Shaping a minibinder against a Cryobacterium tyrosine-protein phosphatase

The surface our binder covers is a patchwork of loops and helices on a tyrosine-protein phosphatase from Cryobacterium. A proline-rich loop runs into a helix bearing both acidic and basic side chains, and a second loop, with leucines and glutamates, lies nearby. Against this surface sits a 70-residue minibinder that makes its contacts mainly through two helices.

The target sequence is: MTLLSVPGTYNVRAIGDIGSPWLLRAATLDAITEAGASVLARLKVALVLDLRDGGERGEVQHPIPVRHLPIFEAADAPPHVQPLTGTLEEIYETLIYTRAVQLTRAVAVIADATGPVLVHCAAGKDRTGLVVALTLLAAGADPDDVIADYALSTTEVRLFRRELADAALRELPLTEEEYEAALSLHLDSPADALRHVLAVLARFGGVQAYLVRAGLTVDQFHALRDRFAACLGPQPT

The starting binder is: MRELLRRQLRQQLHSLLEFRRYLQDPEGGGDFREDSPPYQAYQREKRRVMDVIKRKFGFTDEELERILRE

All structures here are computed, and each effect on binding is a judgment from the modelled interface, not a measurement. Every candidate is made from the best design so far, the current lead, and compared with it. Residues numbered up to 70 are the binder's, and higher numbers are the target's.

We begin by altering the binder with Lys56 to Leu, and its predicted grip on the target tightens. The lysine, in the second helix, forms a salt bridge with the target's Glu178, whereas the leucine only grazes Leu84 and Pro173. That trade hardly explains the gain, though it may help that the binder's Glu45 no longer sits near the like-charged Glu90. This candidate becomes the current lead.

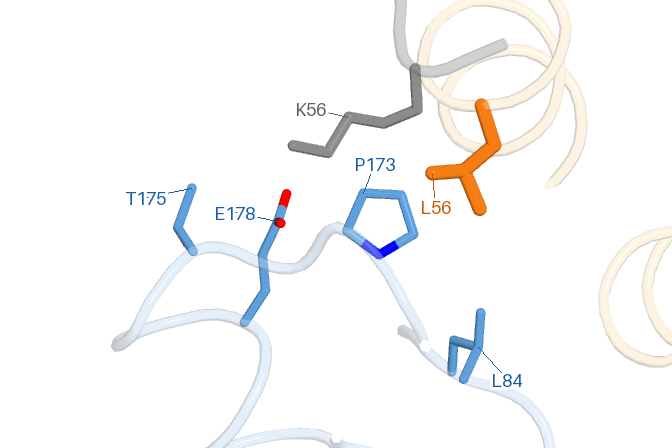
Lys56 to Leu beside Leu84, Pro173 and Glu178, with the old side chain gray, the new one orange and target residues blue. Only one of the repeated predictions is pictured each time, with dashes for its possible hydrogen bonds; only those that persist from model to model count as bonds in the text.

What the swaps Leu4 to Ala, Gln12 to Ser, Ser15 to Thr and Arg48 to Phe do to predicted binding is weaken it. The binder shifts pose, with Thr15 against the target's Pro79 and Val81, and Phe48 against Leu84, Thr85, Leu174 and Glu178. A phenyl ring cannot make the arginine's hydrogen bonds to Thr85, which may be part of the cost. We keep the lead.

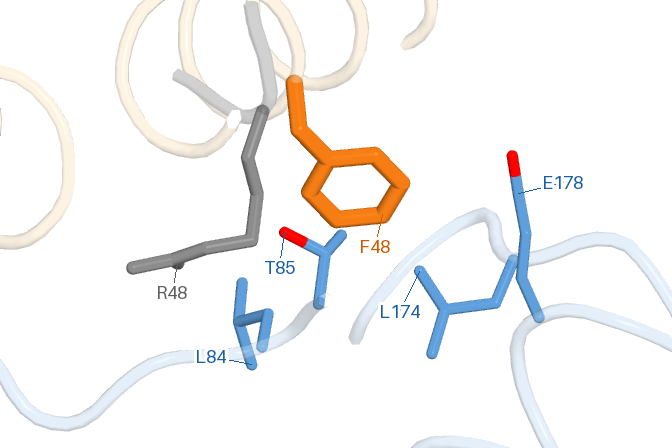
Arg48 to Phe near Leu84, Thr85, Leu174 and Glu178, with the old binder laid onto the new pose.

When Leu4 to Tyr, Arg10 to Lys and Arg44 to Gln are introduced, the modelled complex is weaker. The tyrosine rests on the target's Val81 and Leu172, where leucine made only glancing contact. But position 10 lets go of Pro78, and neutral Gln44 gives up the salt bridge with Glu93. Those losses plausibly outweigh the new packing, and the candidate is dropped.

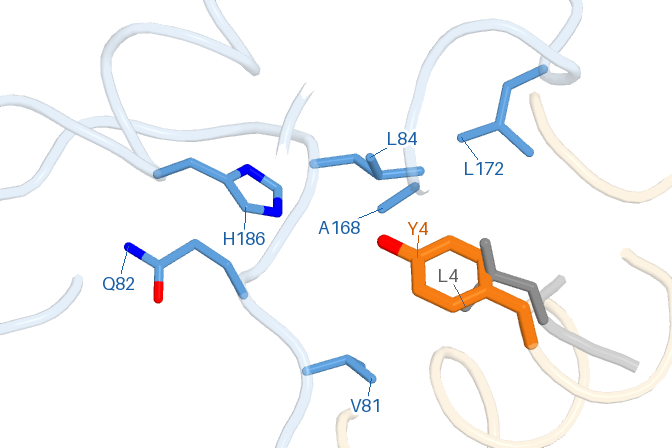
Leu4 to Tyr among Val81, Gln82, Leu84, Ala168, Leu172 and His186.

Note that the next set, Leu5 to Phe, Phe19 to Met and Gly28 to Leu, is expected to weaken the complex. Position 5 moves from the target's Leu172 to Leu84, methionine covers Thr94, Tyr97 and Thr98 just as phenylalanine does, and Leu28, in a binder loop, merely brushes the target. Some polar contacts even appear elsewhere, so the contacts offer no clear explanation. The lead stays.

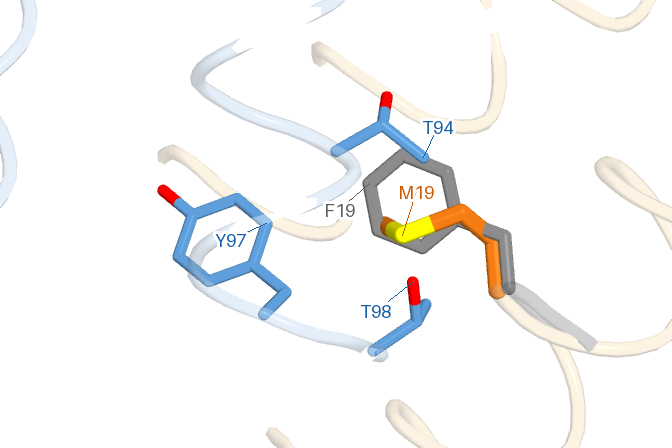
Phe19 to Met against Thr94, Tyr97 and Thr98.

It is through Gln8 to Met, His14 to Trp and Glu27 to Trp that we next modify the binder, and its predicted affinity falls. Trp14 spreads across the target from Ala74 to Pro78, reaches Arg99 and hydrogen bonds to Asp76, while Trp27 stays peripheral. Met8 still covers Val81 and Leu84 but lacks the amide that bonded to the Gln82 backbone. More contact is no guarantee of a better design, and these swaps are discarded.

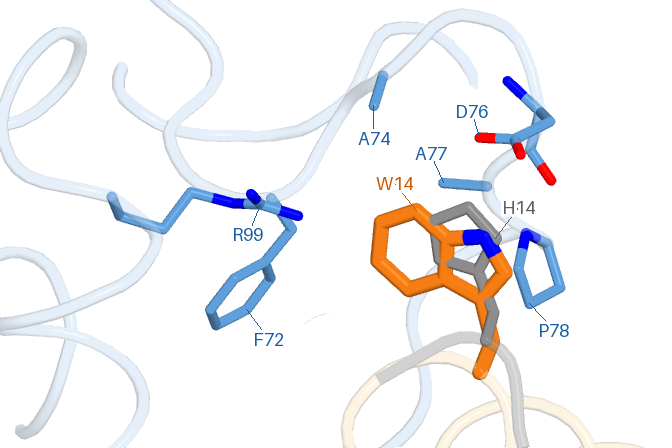
His14 to Trp near Ala74, Asp76, Ala77, Pro78 and Arg99.

The binder is now altered by Leu4 to Phe, Gln12 to Trp, Arg48 to Lys and Leu56 to Glu, and its predicted grip loosens sharply. No reliable placement emerges, so we can reason only from the old contacts. Lysine may not reproduce the arginine's hydrogen bonds to the target's Thr85, and Glu56 could be repelled by Glu178. The lead is unchanged.

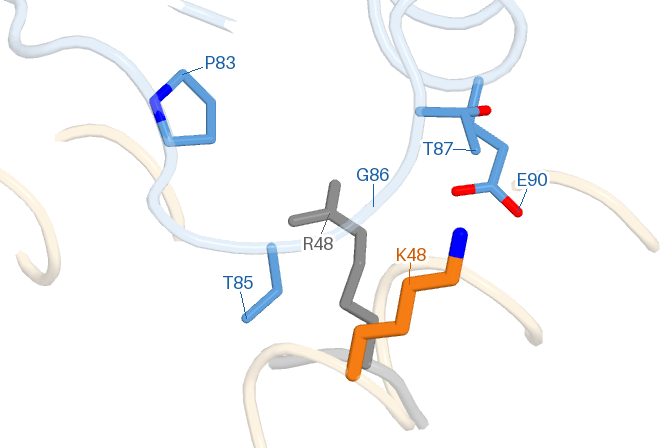
Arg48 to Lys near Thr85, Gly86 and Glu90, with the variant laid onto the earlier pose.

What Leu4 to Tyr, Ser15 to Glu and Phe19 to Leu do to predicted binding is strengthen it greatly. Tyr4 settles among the target's Val81, Leu84, Ala168 and Leu172, and hydrogen bonds to His186 and the Gln82 backbone. Ser15 hardly met the target, but Glu15 pairs with Arg99, taking over from the binder's Glu18. Leu19 keeps the phenylalanine's partners, and Arg10 gains a salt bridge with Glu73.

A ring in a hydrophobic patch and an acid facing an arginine both make chemical sense. Still, Tyr4 also appeared in a losing candidate, so the credit belongs to the combination. All three swaps enter the current lead.

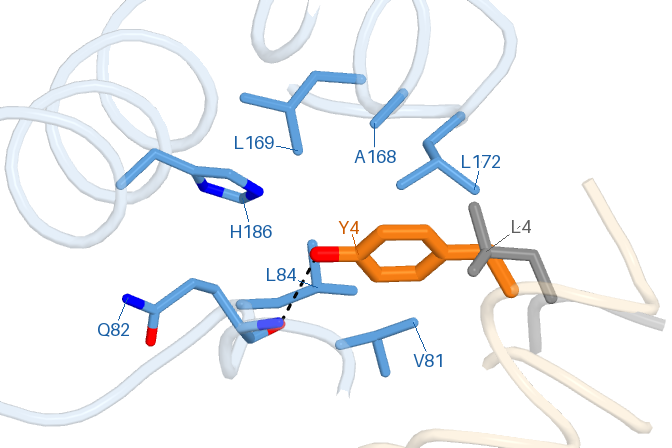
Leu4 to Tyr among Val81, Gln82, Leu84, Ala168, Leu172 and His186.

When Gln8 to Asn, His14 to Tyr, Gly28 to Ala and Asp51 to Phe are introduced, the modelled complex is tighter. The shorter Asn8 stays on the target's Val81 and Leu84 and hydrogen bonds to the Gln82 backbone. Tyr14 leans on Glu73 as histidine did, and Ala28 remains marginal. Asp51 had no lasting partner, whereas Phe51 lies against Leu84, Thr85, Leu174 and Glu178, and the binder's Arg55 now engages Pro173. Covering those exposed leucines is a plausible source of the gain, though no swap is tested alone. We carry all four forward.

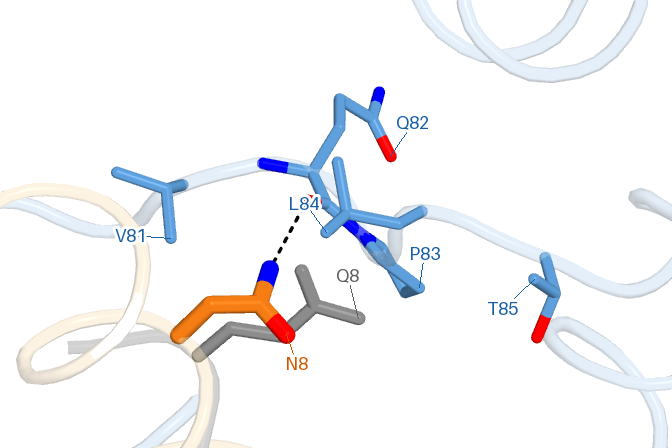
Gln8 to Asn beside the loop from Val81 to Thr85.

Note that Tyr4 to Arg, Tyr14 to Phe and Val52 to Ala are together expected to weaken the complex greatly. The binder adopts another pose, in which Arg4 just skims the target's Asp76, Phe14 has no steady partner and Ala52 meets Pro78. A charged side chain probably suits the Val81, Ala168 and Leu172 patch poorly. The lead stands.

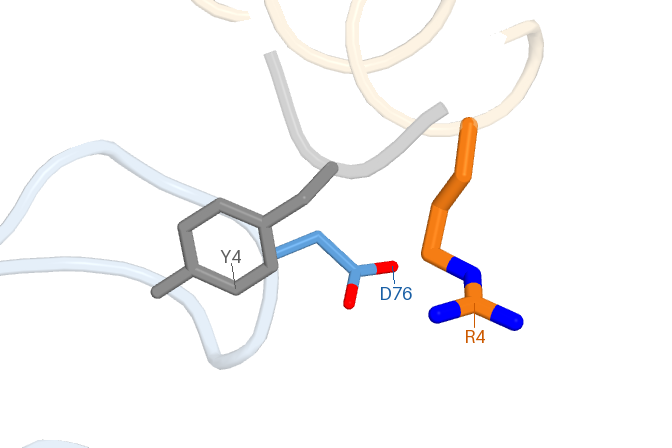
Tyr4 to Arg near Asp76, with the old binder laid onto the new pose.

It is through a single swap, Tyr22 to Phe, that the binder is next modified, and its predicted affinity falls steeply. The tyrosine rests on the target's Tyr97, but in the changed pose phenylalanine lies against Ala100, Arg213 and Ala214. Only a hydroxyl has gone, so that group seems to matter, although it makes no evident hydrogen bond to the target and the contacts do not show why. We keep the tyrosine.

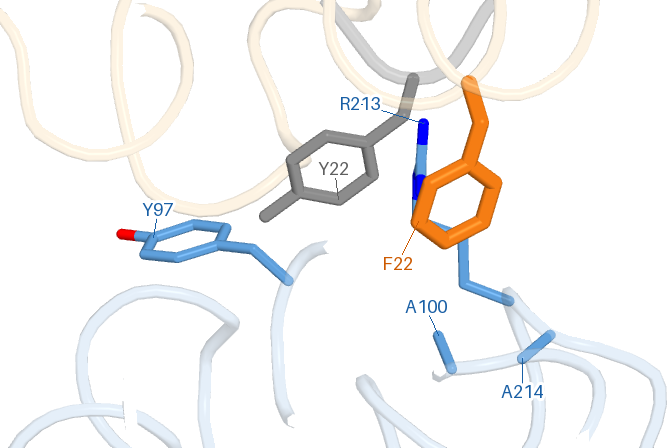
Tyr22 to Phe with Tyr97, Ala100, Arg213 and Ala214, the old binder laid onto the new pose.

The binder is altered by Leu5 to Phe, Glu15 to Leu, Tyr22 to His and Ala41 to Gly, and its predicted grip becomes far looser. The model cannot place it with confidence. Leucine cannot pair with the target's Arg99, both Tyr22 and Ala41 had been touching Tyr97, and glycine tends to destabilize a helix. Any of these could contribute, and none of the swaps is kept.

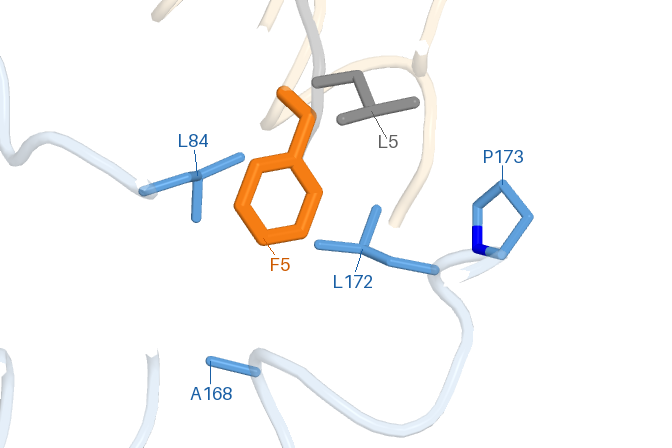
Leu5 to Phe near Leu84, Ala168, Leu172 and Pro173.

What Gln12 to Tyr, Leu19 to Met, Arg48 to Tyr and Arg55 to Ile do to predicted binding is weaken it severely. Again there is no trustworthy pose. In the current lead, Arg48 pairs with the target's Glu90 and Arg55 with Glu178, and each also hydrogen bonds to the target's backbone. Removing both positive charges opposite an acidic surface is a likely cause, and the lead holds.

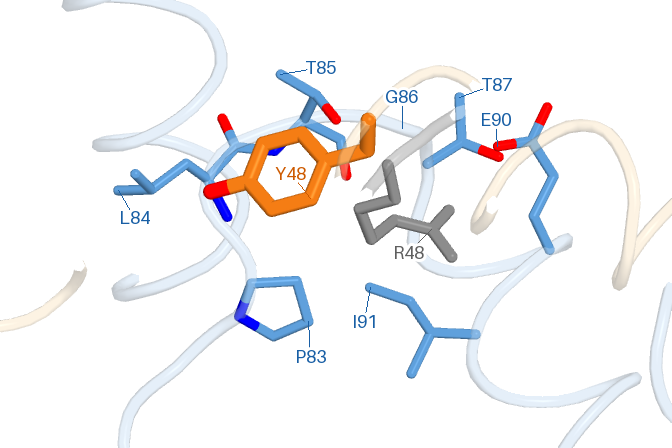
Arg48 to Tyr near Thr85, Gly86 and Glu90, with the variant laid onto the earlier pose.

When Arg10 to Trp is introduced alone, the complex is predicted to be far weaker, with no dependable arrangement. The arginine forms a salt bridge with the target's Glu73 and lies along Pro78. Tryptophan might stack on a proline, but it is bulky and uncharged. Since even lysine lost the Pro78 contact earlier, arginine's reach may matter along with its charge. Arg10 stays.

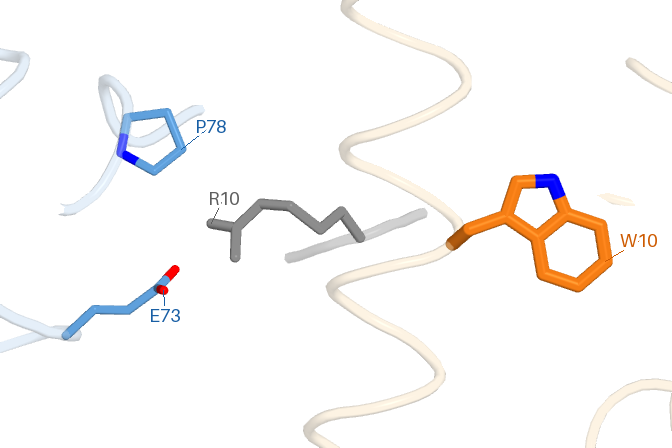
Arg10 to Trp near Glu73 and Pro78, with the variant laid onto the earlier pose.

Note that Met1 to Gln, Gln11 to Leu and Glu15 to Asp are expected to weaken the complex substantially. Asp15 still pairs with the target's Arg99, and Gln1 grazes Glu171. Leu11 touches His80 but loses the glutamine's hydrogen bonds to that residue and the Val81 backbone. The binder's Arg7 also releases Pro79, and Arg48 parts from Glu90. The loss of polar anchoring probably matters, and we set this candidate aside.

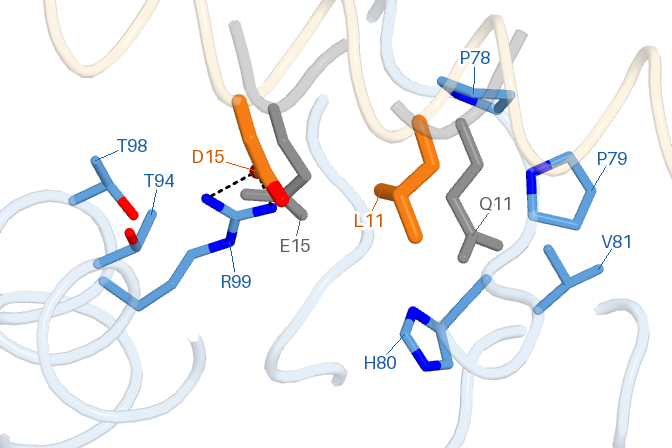
Gln11 to Leu and Glu15 to Asp near His80, Val81, Thr94 and Arg99.

It is through Met1 to Trp, Gln11 to Leu and Gln12 to Ile that we modify the binder next, and its predicted affinity drops a long way. No convincing pose is found. The old side chains met the target's Glu171, His80, Val81 and Pro83, and greasy replacements for the glutamines cannot satisfy that loop's polar groups. Leu11 is again a suspect, though never isolated. The lead remains.

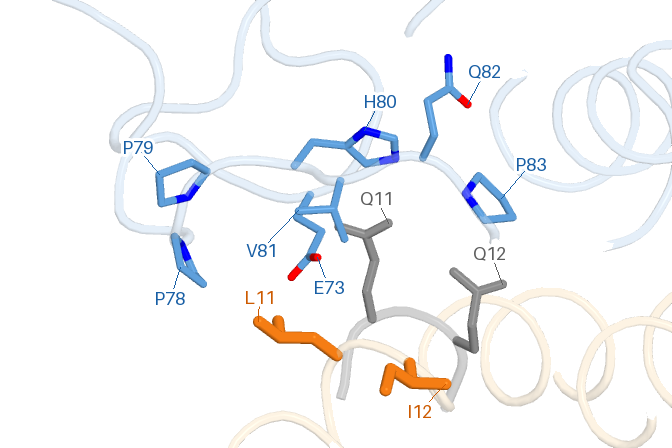
Gln11 to Leu and Gln12 to Ile along the loop from Pro78 to Pro83, with the variant laid onto the earlier pose.

The binder is altered by Tyr4 to Phe, Pro38 to Val and Phe51 to Val, and its predicted grip loosens drastically. Its placement becomes uncertain. Position 4 loses its hydroxyl, the proline that met the target's Tyr97 is gone, and valine is probably too small to span Leu84 and Leu174 as Phe51 does. We cannot apportion the blame, and we keep the lead.

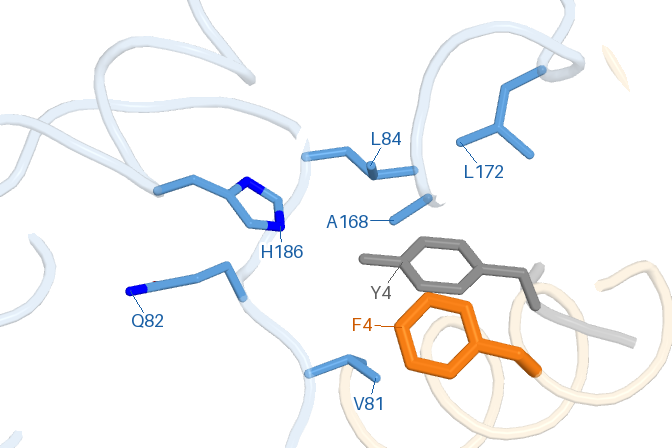
Tyr4 to Phe near Val81, Ala168, Leu172 and His186, with the variant laid onto the earlier pose.

What Gln11 to Val, Tyr14 to Asn and Tyr22 to Met do to predicted binding is weaken it greatly. Asn14 gains a hydrogen bond to the target's Glu73, and Met22 still reaches Tyr97. Val11, however, makes none of the glutamine's hydrogen bonds, and the binder's Arg7 again releases Pro79. This echoes Leu11, though losing Tyr22 could also be responsible. The swaps are dropped.

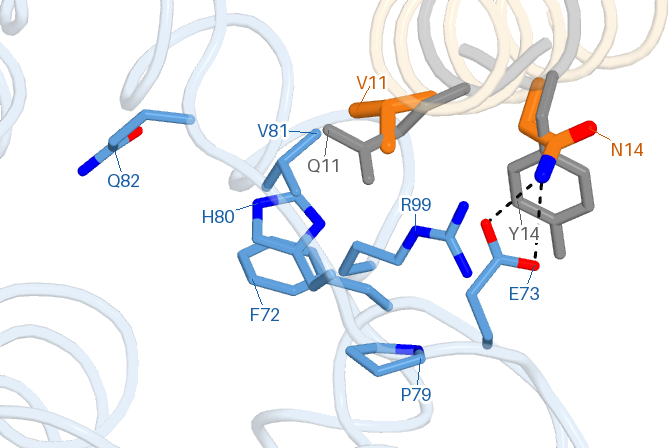
Gln11 to Val and Tyr14 to Asn near Glu73, Pro79, His80 and Val81.

When Tyr22 to Arg, Ala41 to Val and Arg48 to Ile are introduced, the complex is predicted to be much weaker, and no pose is credible. The first two swaps change side chains resting on the target's Tyr97, while isoleucine can neither bond to the Thr85 backbone nor pair with Glu90. Either disturbance might suffice, and the lead is retained.

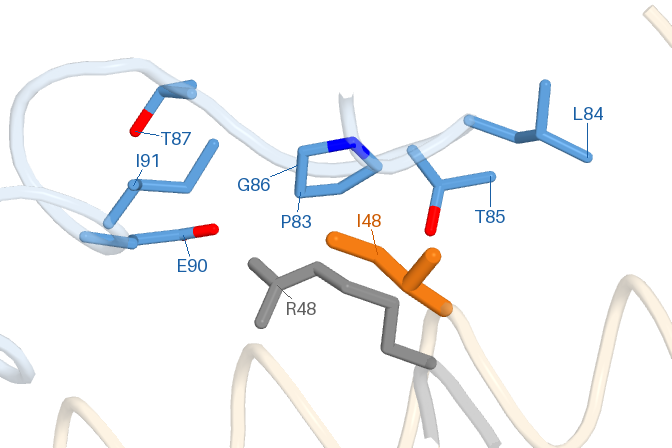
Arg48 to Ile near Thr85, Gly86 and Glu90, with the variant laid onto the earlier pose.

The best design overall therefore carries Tyr4, Asn8, Tyr14, Glu15, Leu19, Ala28, Phe51 and Leu56 as its changes. It is predicted to bind far better than the start, with a confidently modelled interface.

Its sequence is: MREYLRRNLRQQLYELLELRRYLQDPEAGGDFREDSPPYQAYQREKRRVMFVIKRLFGFTDEELERILRE

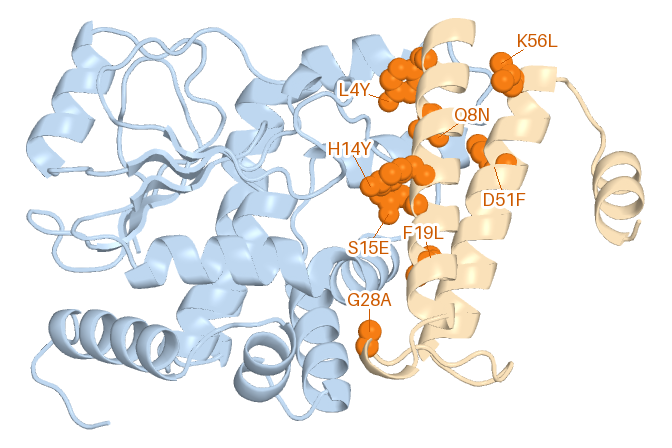
The whole final complex, with the target pale blue, the binder pale orange and side chains that differ from the start as orange spheres.

So what does this target want? The predictions favor aromatic side chains on its hydrophobic patches: the binder's Tyr4 on Val81, Ala168 and Leu172, and Phe51 on Leu84 and Leu174. They favor Tyr22, Pro38 and Ala41 around the target's Tyr97, with Leu19 on Thr94 and Thr98. Along the proline-rich loop they favor hydrogen-bonding side chains, namely Arg7, Asn8 and Gln11. And they favor matched charges, with Glu15 facing Arg99, and the binder's arginines 10, 44, 48 and 55 facing Glu73, Glu93, Glu90 and Glu178 respectively.

The clearest predicted warnings, each from a lone swap, are against tryptophan at position 10 and phenylalanine at 22. Grouped swaps also argue, less directly, against a greasy residue at 11, a charge at 4 and replacing Arg48. Above all, the predictions discourage trading polar anchors for extra bulk.